Client: The target is a UbiC transcription regulator-associated domain protein: MISFDKINPTSEIQSALNLSTSDSVFKLVRLRYVDTAPIVEVTTYIPTKLVPDLNKIDFSQASLYDELRKRNLPVTHVTRKLEVKKASSTISKTLKIKENDPVFYFHSYGDTKKDQKIEYSIATYRGDLNSFIIDLNIN

The starting antibody Fv, numbered sequentially along each chain, is: VH: QVQLVQSGAEVKKPGASVKVSCKASGYTFFINLAHWVRQAPGQGLEWMGYILMNNGDTKYNEKFKGKATMTSDTSASTAYMELSSLRSDDTAVYYCARDLIFFPFGFAYWGQGTTVTVSS VL: DIVMTQSPSTLSASVGDRVTITCKASQSIGDELAWYQQKPGKAPKLLISDVGRLASGVPSRFSGSGSGTEFTLTISSLQPDDFATYFCQQLKRSPATFGQGTKLEIK

Folding the sequences together gives this model.
């Protein structure tokens, strides 16, 4: 885990989570490795009004998804959107790549069983360590 | 739907070698690592190592260094593992496995397994 | 290497029972733990990643919890399809070791 904060949602986050400017979100930033190489940074936004006690959890030791399940807010449906972007200065330092190197930028929109928006996340993957494979049978 | 399809079962004599293939087909976005996992008869799962498909970089479990050699053919979406100097205790089912690029991590896709039998 | 130790090694239970399988890591792995189900003659199937996130298509009677070094897999009401061997795996660092397995048998 890199950080956990409470912030006011941007218009993007508001749209993704069906929130207003008066709402707030928890922002959880995590970094995943394969061995010693960072491979993906994941930023996750959770509406504070749905899980106000989440700020009391130490996410260096706890699973976000377990904490949501315990509160009967499991993510049960996810929509994903892929973009290719240039690495920002911040992302490039985090992922140990050069600024403007290509990254895969995945948006994930998570719903709970109540058809309620619960999670918006952005996963930024190193472009040099990841690929997209399509192998189709065409008659 | 994504499938990992492995080459068929092999029966080998001690001292021989075998090359197992694993081809990804269908539609997905992988973390570009192919993992190999061994399961000896009646035993648990042992992680053998991974290969980074696009550049061929490998990481081996030390137990299998010198025994296993992993290679890839990115144009065919195929990973290979060669086992050399086979012994009877190399008899096992060998699985390939792939992780999804999406968070969270875990081996979401497994090949059907390739049984390698080493007998004199 | 990070050693993953499961308990029990074998568990006998009846349909409808609540069962719990424990996995201990020899050092902290944070939340980088997955659970797999394996039936005889079949490849393992991912059940849970990140301690508590159910994989696609996995029934909600399966749940995972824990943190750091101690983790559990729970089946809230055992079904006939659940009799299998279960493995935990740490993904924190290479080698990405598995637990020795827990065989869940019909009583």

Consultant: All structures and binding effects here are computed predictions, not measurements.

Client: Using H: and L: for the antibody's heavy and light chains, and no prefix for the target, what about H:arginine 98 to phenylalanine with L:glycine 52 to glutamine?

Consultant: H:Arg98 grazes Ile133, and L:Gly52 grazes Ser63, Tyr65, Asp66 and Arg69. The pair is predicted to be severely damaging. No reliable bound arrangement emerges. Glutamine may crowd the target's helix, but either mutation could be responsible.

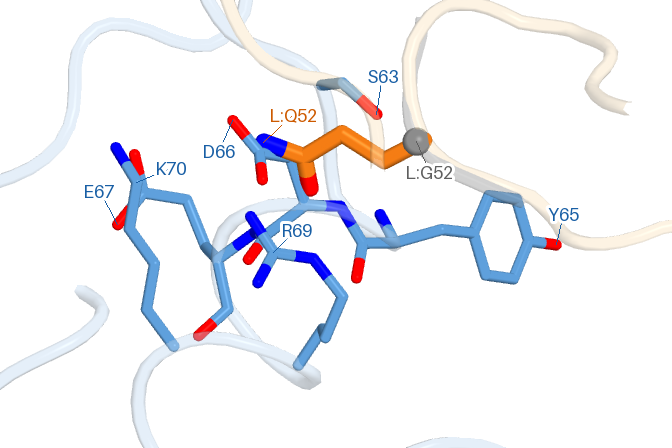
L:glycine 52 to glutamine is overlaid on the earlier pose near Tyr65 and Asp66, with the old residue gray, the new orange and the target blue. In every panel, a dashed line is a polar contact in that particular model; some don't hold up in repeat predictions, and the text doesn't count them.

Client: And H:lysine 59 to glycine with L:alanine 96 to tyrosine?

Consultant: H:Lys59 brushes Asp35, while L:Ala96 has no lasting contact. This is a predicted gain and becomes the running best. L:Tyr96 hydrogen-bonds to the Asp35 backbone, plausibly anchoring that loop, although the two mutations' contributions cannot be separated.

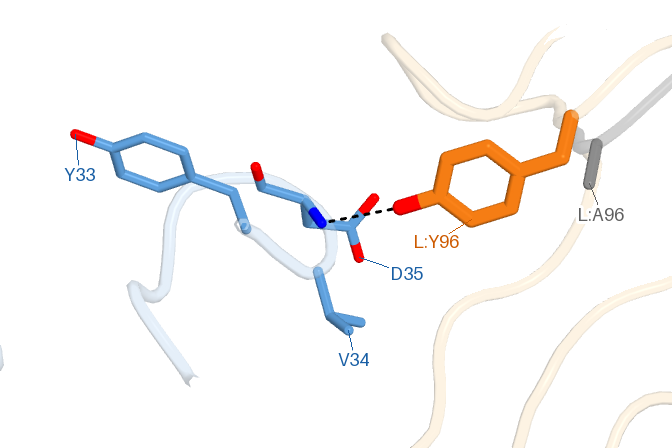
L:alanine 96 to tyrosine is shown beside Val34 and Asp35.

Client: What about H:phenylalanine 105 to tryptophan with L:tyrosine 96 to phenylalanine?

Consultant: H:Phe105 rests against Arg32 and Val40, and L:Tyr96 bonds to Asp35. The variant is predicted to be tolerated, leaving the running best unchanged. Tryptophan keeps only Arg32, while L:Phe96 meets Val34, perhaps offsetting the lost hydrogen bond.

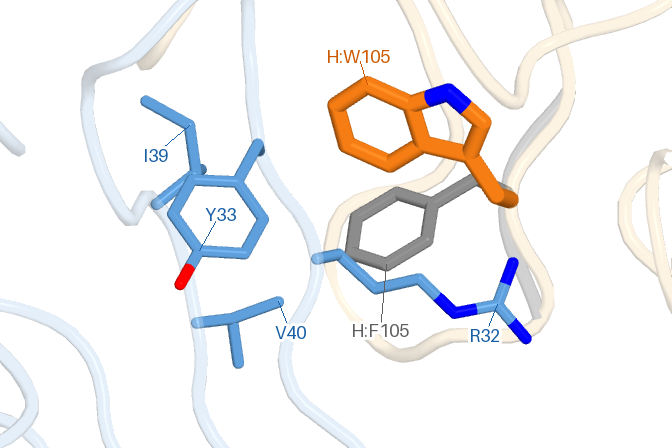
H:phenylalanine 105 to tryptophan is shown near Arg32 and Val40.

Client: How about H:tyrosine 27 to alanine, L:glutamate 32 to arginine and L:tyrosine 96 to phenylalanine?

Consultant: H:Tyr27 touches Leu136 and pairs backbones with Asp135, L:Glu32 salt-bridges Arg32, and L:Tyr96 bonds to Asp35. A predicted loss follows. L:Arg32 bonds to the Leu31 backbone but brings positive charge beside the target's Arg32. Repulsion may contribute, along with the lost Asp135 and Asp35 bonds.

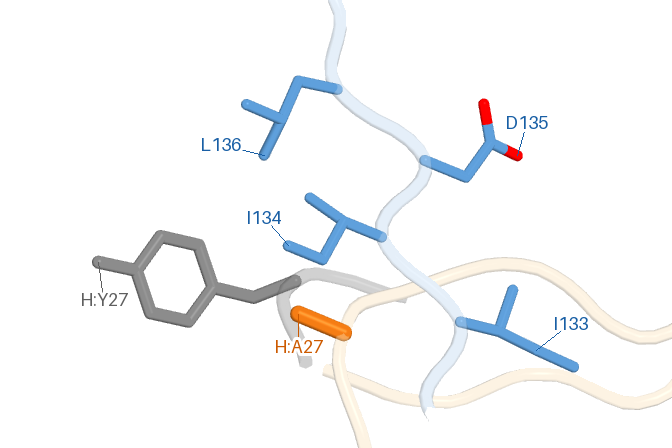
H:tyrosine 27 to alanine is shown beside Ile134, Asp135 and Leu136.

Client: And L:glycine 52 to alanine?

Consultant: Glycine skims Ser63, Tyr65 and Asp66. Alanine is predicted to be advantageous and joins the running best. It nestles against Tyr65 and Asp66, suggesting that its methyl group fills a small gap beside the helix.

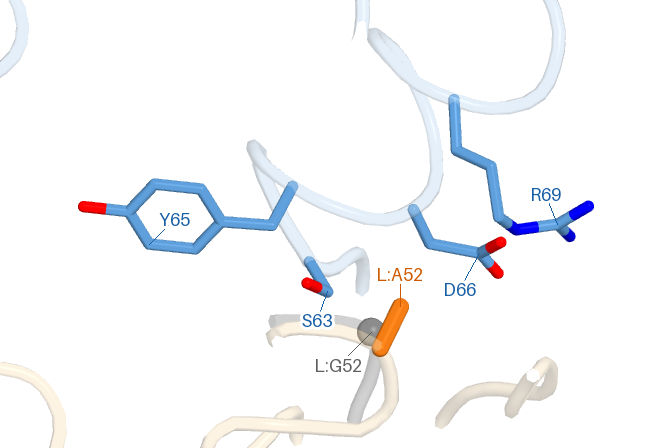
L:glycine 52 to alanine is shown beside Tyr65 and Asp66.

Client: What does H:proline 104 to leucine do?

Consultant: Proline lies against Tyr65. The mutation is predicted to be tolerated but is not kept. Leucine has no persistent contact, so this packing appears dispensable.

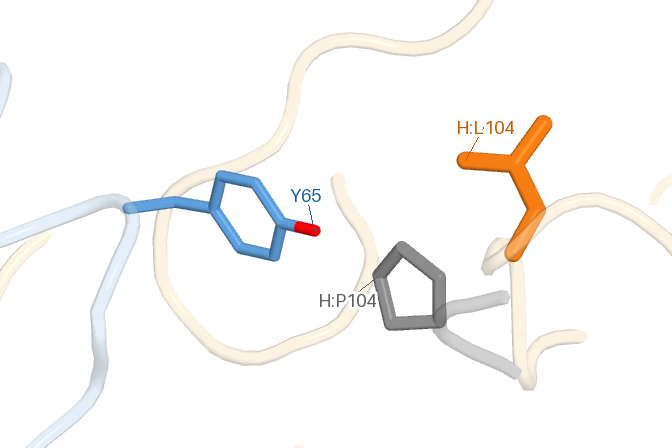
H:proline 104 to leucine is shown near Tyr65.

Client: And H:phenylalanine 102 to lysine with L:glycine 30 to glutamate?

Consultant: H:Phe102 sits against Arg80 and Phe106, while L:Gly30 brushes Ser60 and Gln61. The pair is predicted to be damaging. Glutamate reaches Ser60, but lysine loses Phe106 and puts like charge beside Arg80, a likely cost.

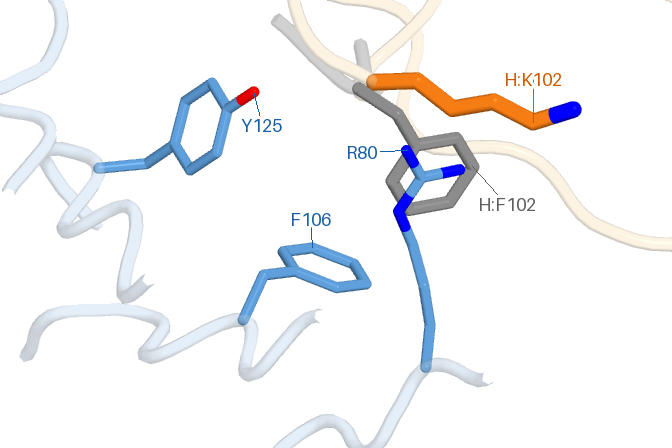
H:phenylalanine 102 to lysine is shown near Arg80 and Phe106.

Client: What about H:phenylalanine 105 to glutamate, L:arginine 53 to isoleucine and L:tyrosine 96 to leucine?

Consultant: H:Phe105 covers Arg32 and Val40, L:Arg53 hydrogen-bonds to Tyr65, and L:Tyr96 bonds to Asp35. The predicted loss is large. Glutamate salt-bridges Arg32, but the Val40 contact and both hydrogen bonds disappear. One new charge pair apparently cannot repay those losses.

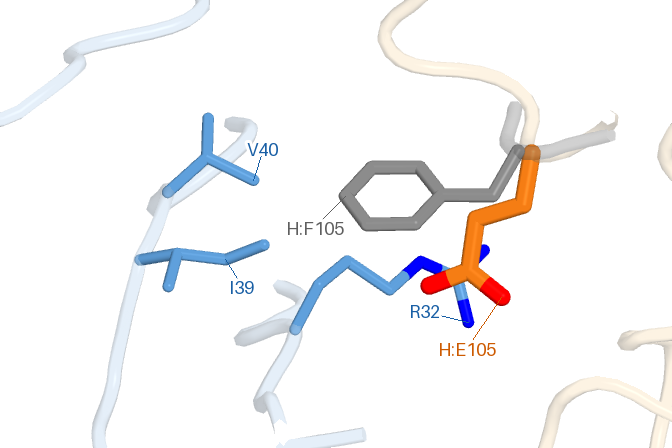
H:phenylalanine 105 to glutamate is shown near Arg32 and Val40.

Client: And L:serine 94 to aspartate?

Consultant: Serine lightly touches Asp35. The mutation is predicted to be damaging. Two negative charges now sit together, and H:Tyr50 loses its hydrogen bond to Asp35, suggesting that repulsion unsettles the site.

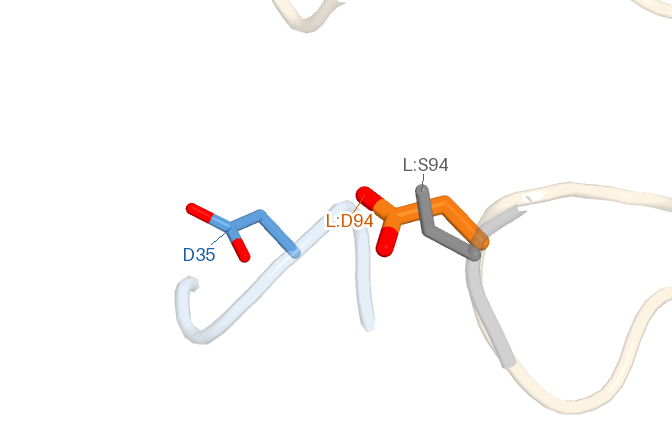
L:serine 94 to aspartate is shown beside Asp35.

Client: What about L:serine 94 to arginine?

Consultant: From the same glancing Asp35 contact, this gives a predicted loss. Arginine salt-bridges Asp35, yet the H:Tyr50 bond again disappears. Either charge seems to disturb that existing interaction.

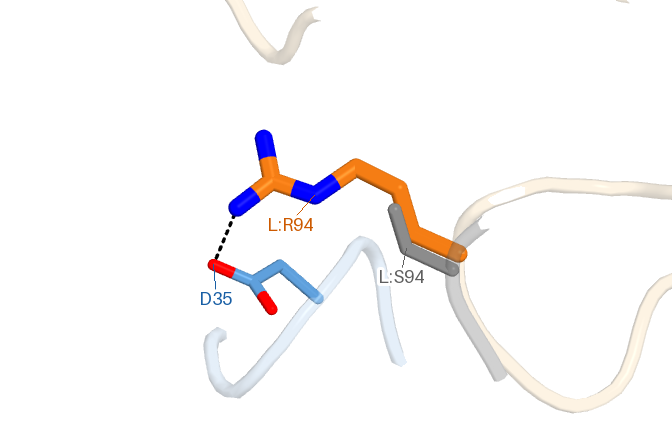
L:serine 94 to arginine is shown beside Asp35.

Client: And H:tyrosine 27 to glutamine, H:asparagine 54 to histidine and L:serine 94 to alanine?

Consultant: H:Tyr27 contacts Ile134 and Leu136, H:Asn54 hydrogen-bonds to Ser131 and the Asp128 backbone, and L:Ser94 grazes Asp35. The combination is predicted to be damaging. Histidine loses both bonds, a plausible cause, though the Leu136 and Asp35 contacts also go.

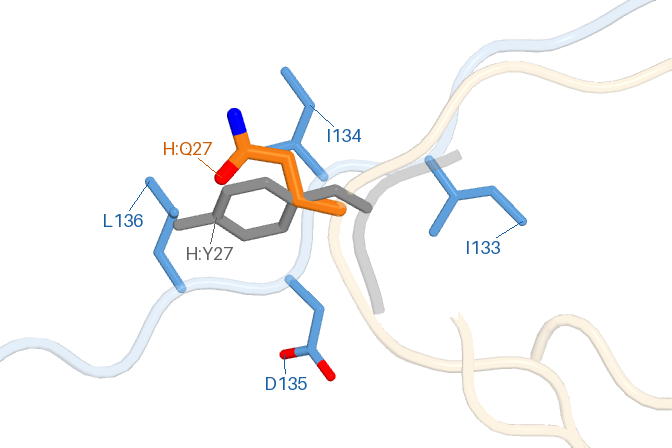
H:tyrosine 27 to glutamine is shown beside Ile134 and Leu136.

Client: How does L:alanine 52 to arginine fare?

Consultant: Alanine fits against Tyr65 and Asp66. Replacing it brings a large predicted loss. The complex has no dependable pose, probably because arginine is too big for the gap.

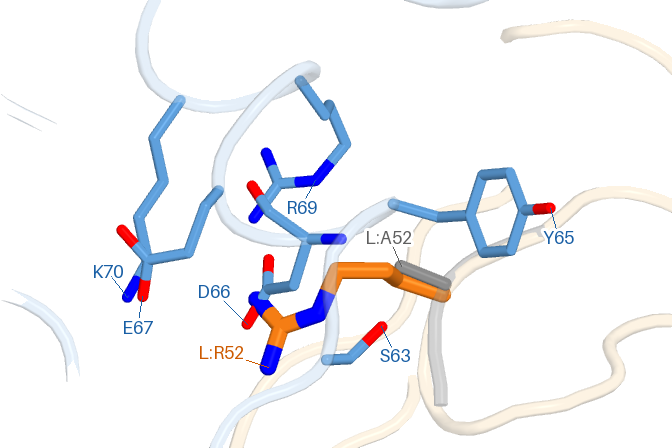
L:alanine 52 to arginine is overlaid on the earlier pose near Tyr65, Asp66 and Arg69.

Client: And H:phenylalanine 30 to methionine?

Consultant: H:Phe30 touches Ile133 and pairs backbones with Ser131. Methionine is predicted to be tolerated but is not carried forward. It only skims Asn130, Ser131 and Ile133, so the contacts do not explain the tolerance.

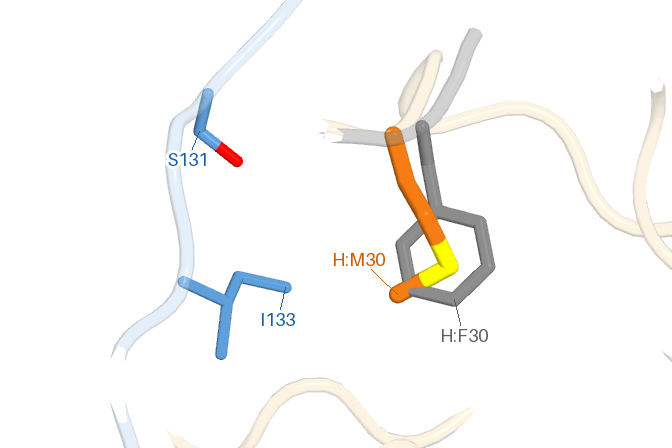
H:phenylalanine 30 to methionine is shown near Ser131 and Ile133.

Client: What about L:alanine 52 to tyrosine with L:tyrosine 96 to phenylalanine?

Consultant: L:Ala52 meets Tyr65 and Asp66, and L:Tyr96 bonds to Asp35. This is predicted to be severely damaging. L:Tyr52 loses Asp66, and L:Phe96 merely grazes Tyr33. Since L:Phe96 also occurs in a tolerated variant, bulk at L:52 is the likelier cause.

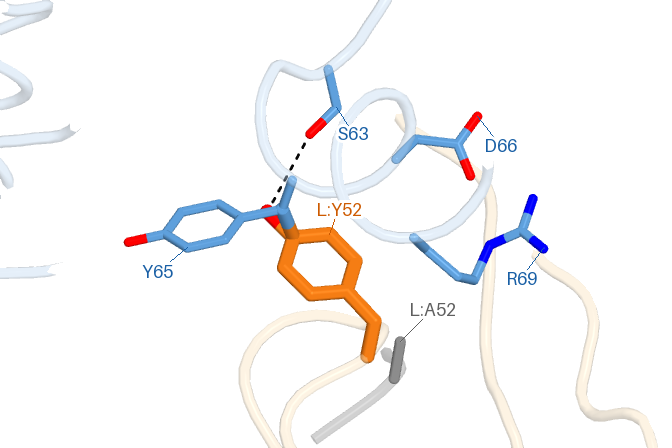
L:alanine 52 to tyrosine is shown beside Tyr65 and Asp66.

Client: And H:tyrosine 27 to isoleucine with L:glutamate 32 to tryptophan?

Consultant: H:Tyr27 lies against Ile134 and Leu136, and L:Glu32 salt-bridges Arg32. The pair is predicted to be tolerated, and the running best stands. Both replacements preserve the packing, suggesting that this salt bridge is optional.

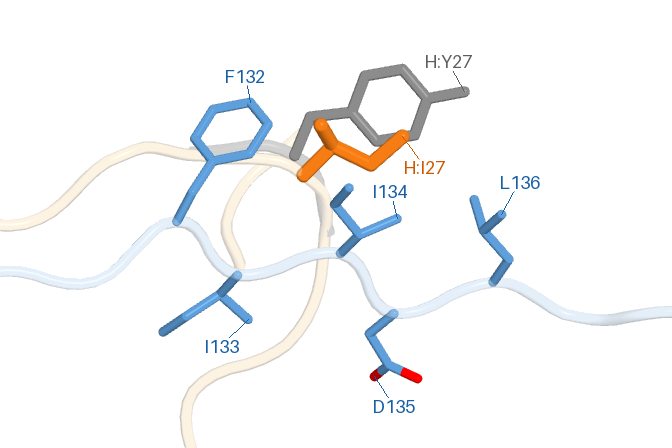
H:tyrosine 27 to isoleucine is shown beside Ile134 and Leu136.

Client: How about H:tyrosine 27 to threonine, H:phenylalanine 102 to leucine and L:alanine 52 to isoleucine?

Consultant: H:Tyr27 contacts Ile134 and Leu136, H:Phe102 meets Arg80 and Phe106, and L:Ala52 touches Tyr65 and Asp66. The result is a predicted loss. Leucine keeps its partners and adds Tyr125, but threonine trades its packing for a backbone bond to Asp135, and isoleucine loses Asp66. Crowding at L:52 may contribute.

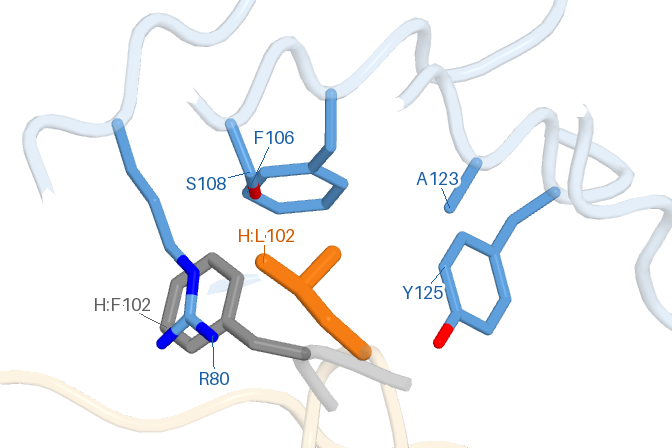
H:phenylalanine 102 to leucine is shown near Arg80, Phe106 and Tyr125.

Client: And H:leucine 52 to tryptophan, H:isoleucine 101 to phenylalanine and L:arginine 53 to leucine?

Consultant: H:Leu52 has no stable contact, H:Ile101 engages Tyr125, and L:Arg53 bonds to Tyr65 near Arg80. The variant is predicted to be advantageous and becomes the running best. Tryptophan reaches Val34, Ile39 and Leu129, phenylalanine meets Arg80 and Phe106, and leucine stays against Tyr65. Added hydrophobic packing and less repulsion from Arg80 could both help, though no mutation is isolated.

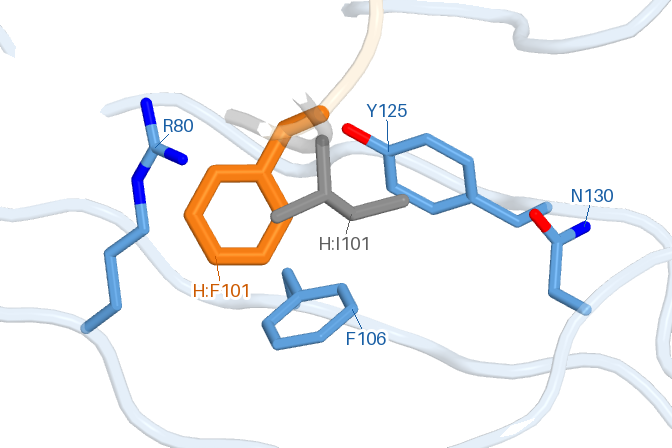
H:isoleucine 101 to phenylalanine is shown near Arg80, Phe106 and Tyr125.

Client: Which design is best overall?

Consultant: The one carrying H:Trp52, H:Gly59, H:Phe101, L:Ala52, L:Leu53 and L:Tyr96 shows a large predicted gain over the start, with moderate confidence in its modelled interface: VH: QVQLVQSGAEVKKPGASVKVSCKASGYTFFINLAHWVRQAPGQGLEWMGYIWMNNGDTGYNEKFKGKATMTSDTSASTAYMELSSLRSDDTAVYYCARDLFFFPFGFAYWGQGTTVTVSS VL: DIVMTQSPSTLSASVGDRVTITCKASQSIGDELAWYQQKPGKAPKLLISDVALLASGVPSRFSGSGSGTEFTLTISSLQPDDFATYFCQQLKRSPYTFGQGTKLEIK

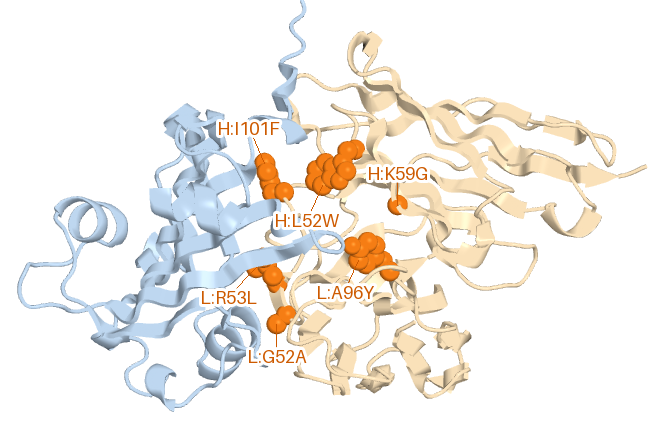
The whole complex shows the target in pale blue and the binder in pale orange, with mutated side chains as orange spheres.

Client: What does this target want from a binder?

Consultant: The predictions favor aromatic side chains over its strands: H:Trp52 and H:Phe102 at Val34 and Ile39, H:Phe101 at Arg80 and Phe106, and H:Phe103 and H:Phe105 at Arg32. Residues H:27 to H:31 pair backbones with the stretch from Ser131 to Asp135, although their contacts shift between variants.

Around that core, they favor hydrogen bonds from H:Tyr50, L:Ser94 and L:Tyr96 to Asp35, and from H:Asn54 to Ser131, while L:Asp31 and L:Asp50 balance Arg32. Beside the helix, the clearest preference is alanine at L:52, with L:Leu53 resting on Tyr65.

They disfavor bulky residues at L:52 and either charge at L:94. Less certainly, because those mutations come in combinations, they also disfavor positive charge facing Arg32 or Arg80 and trading aromatic packing for a salt bridge.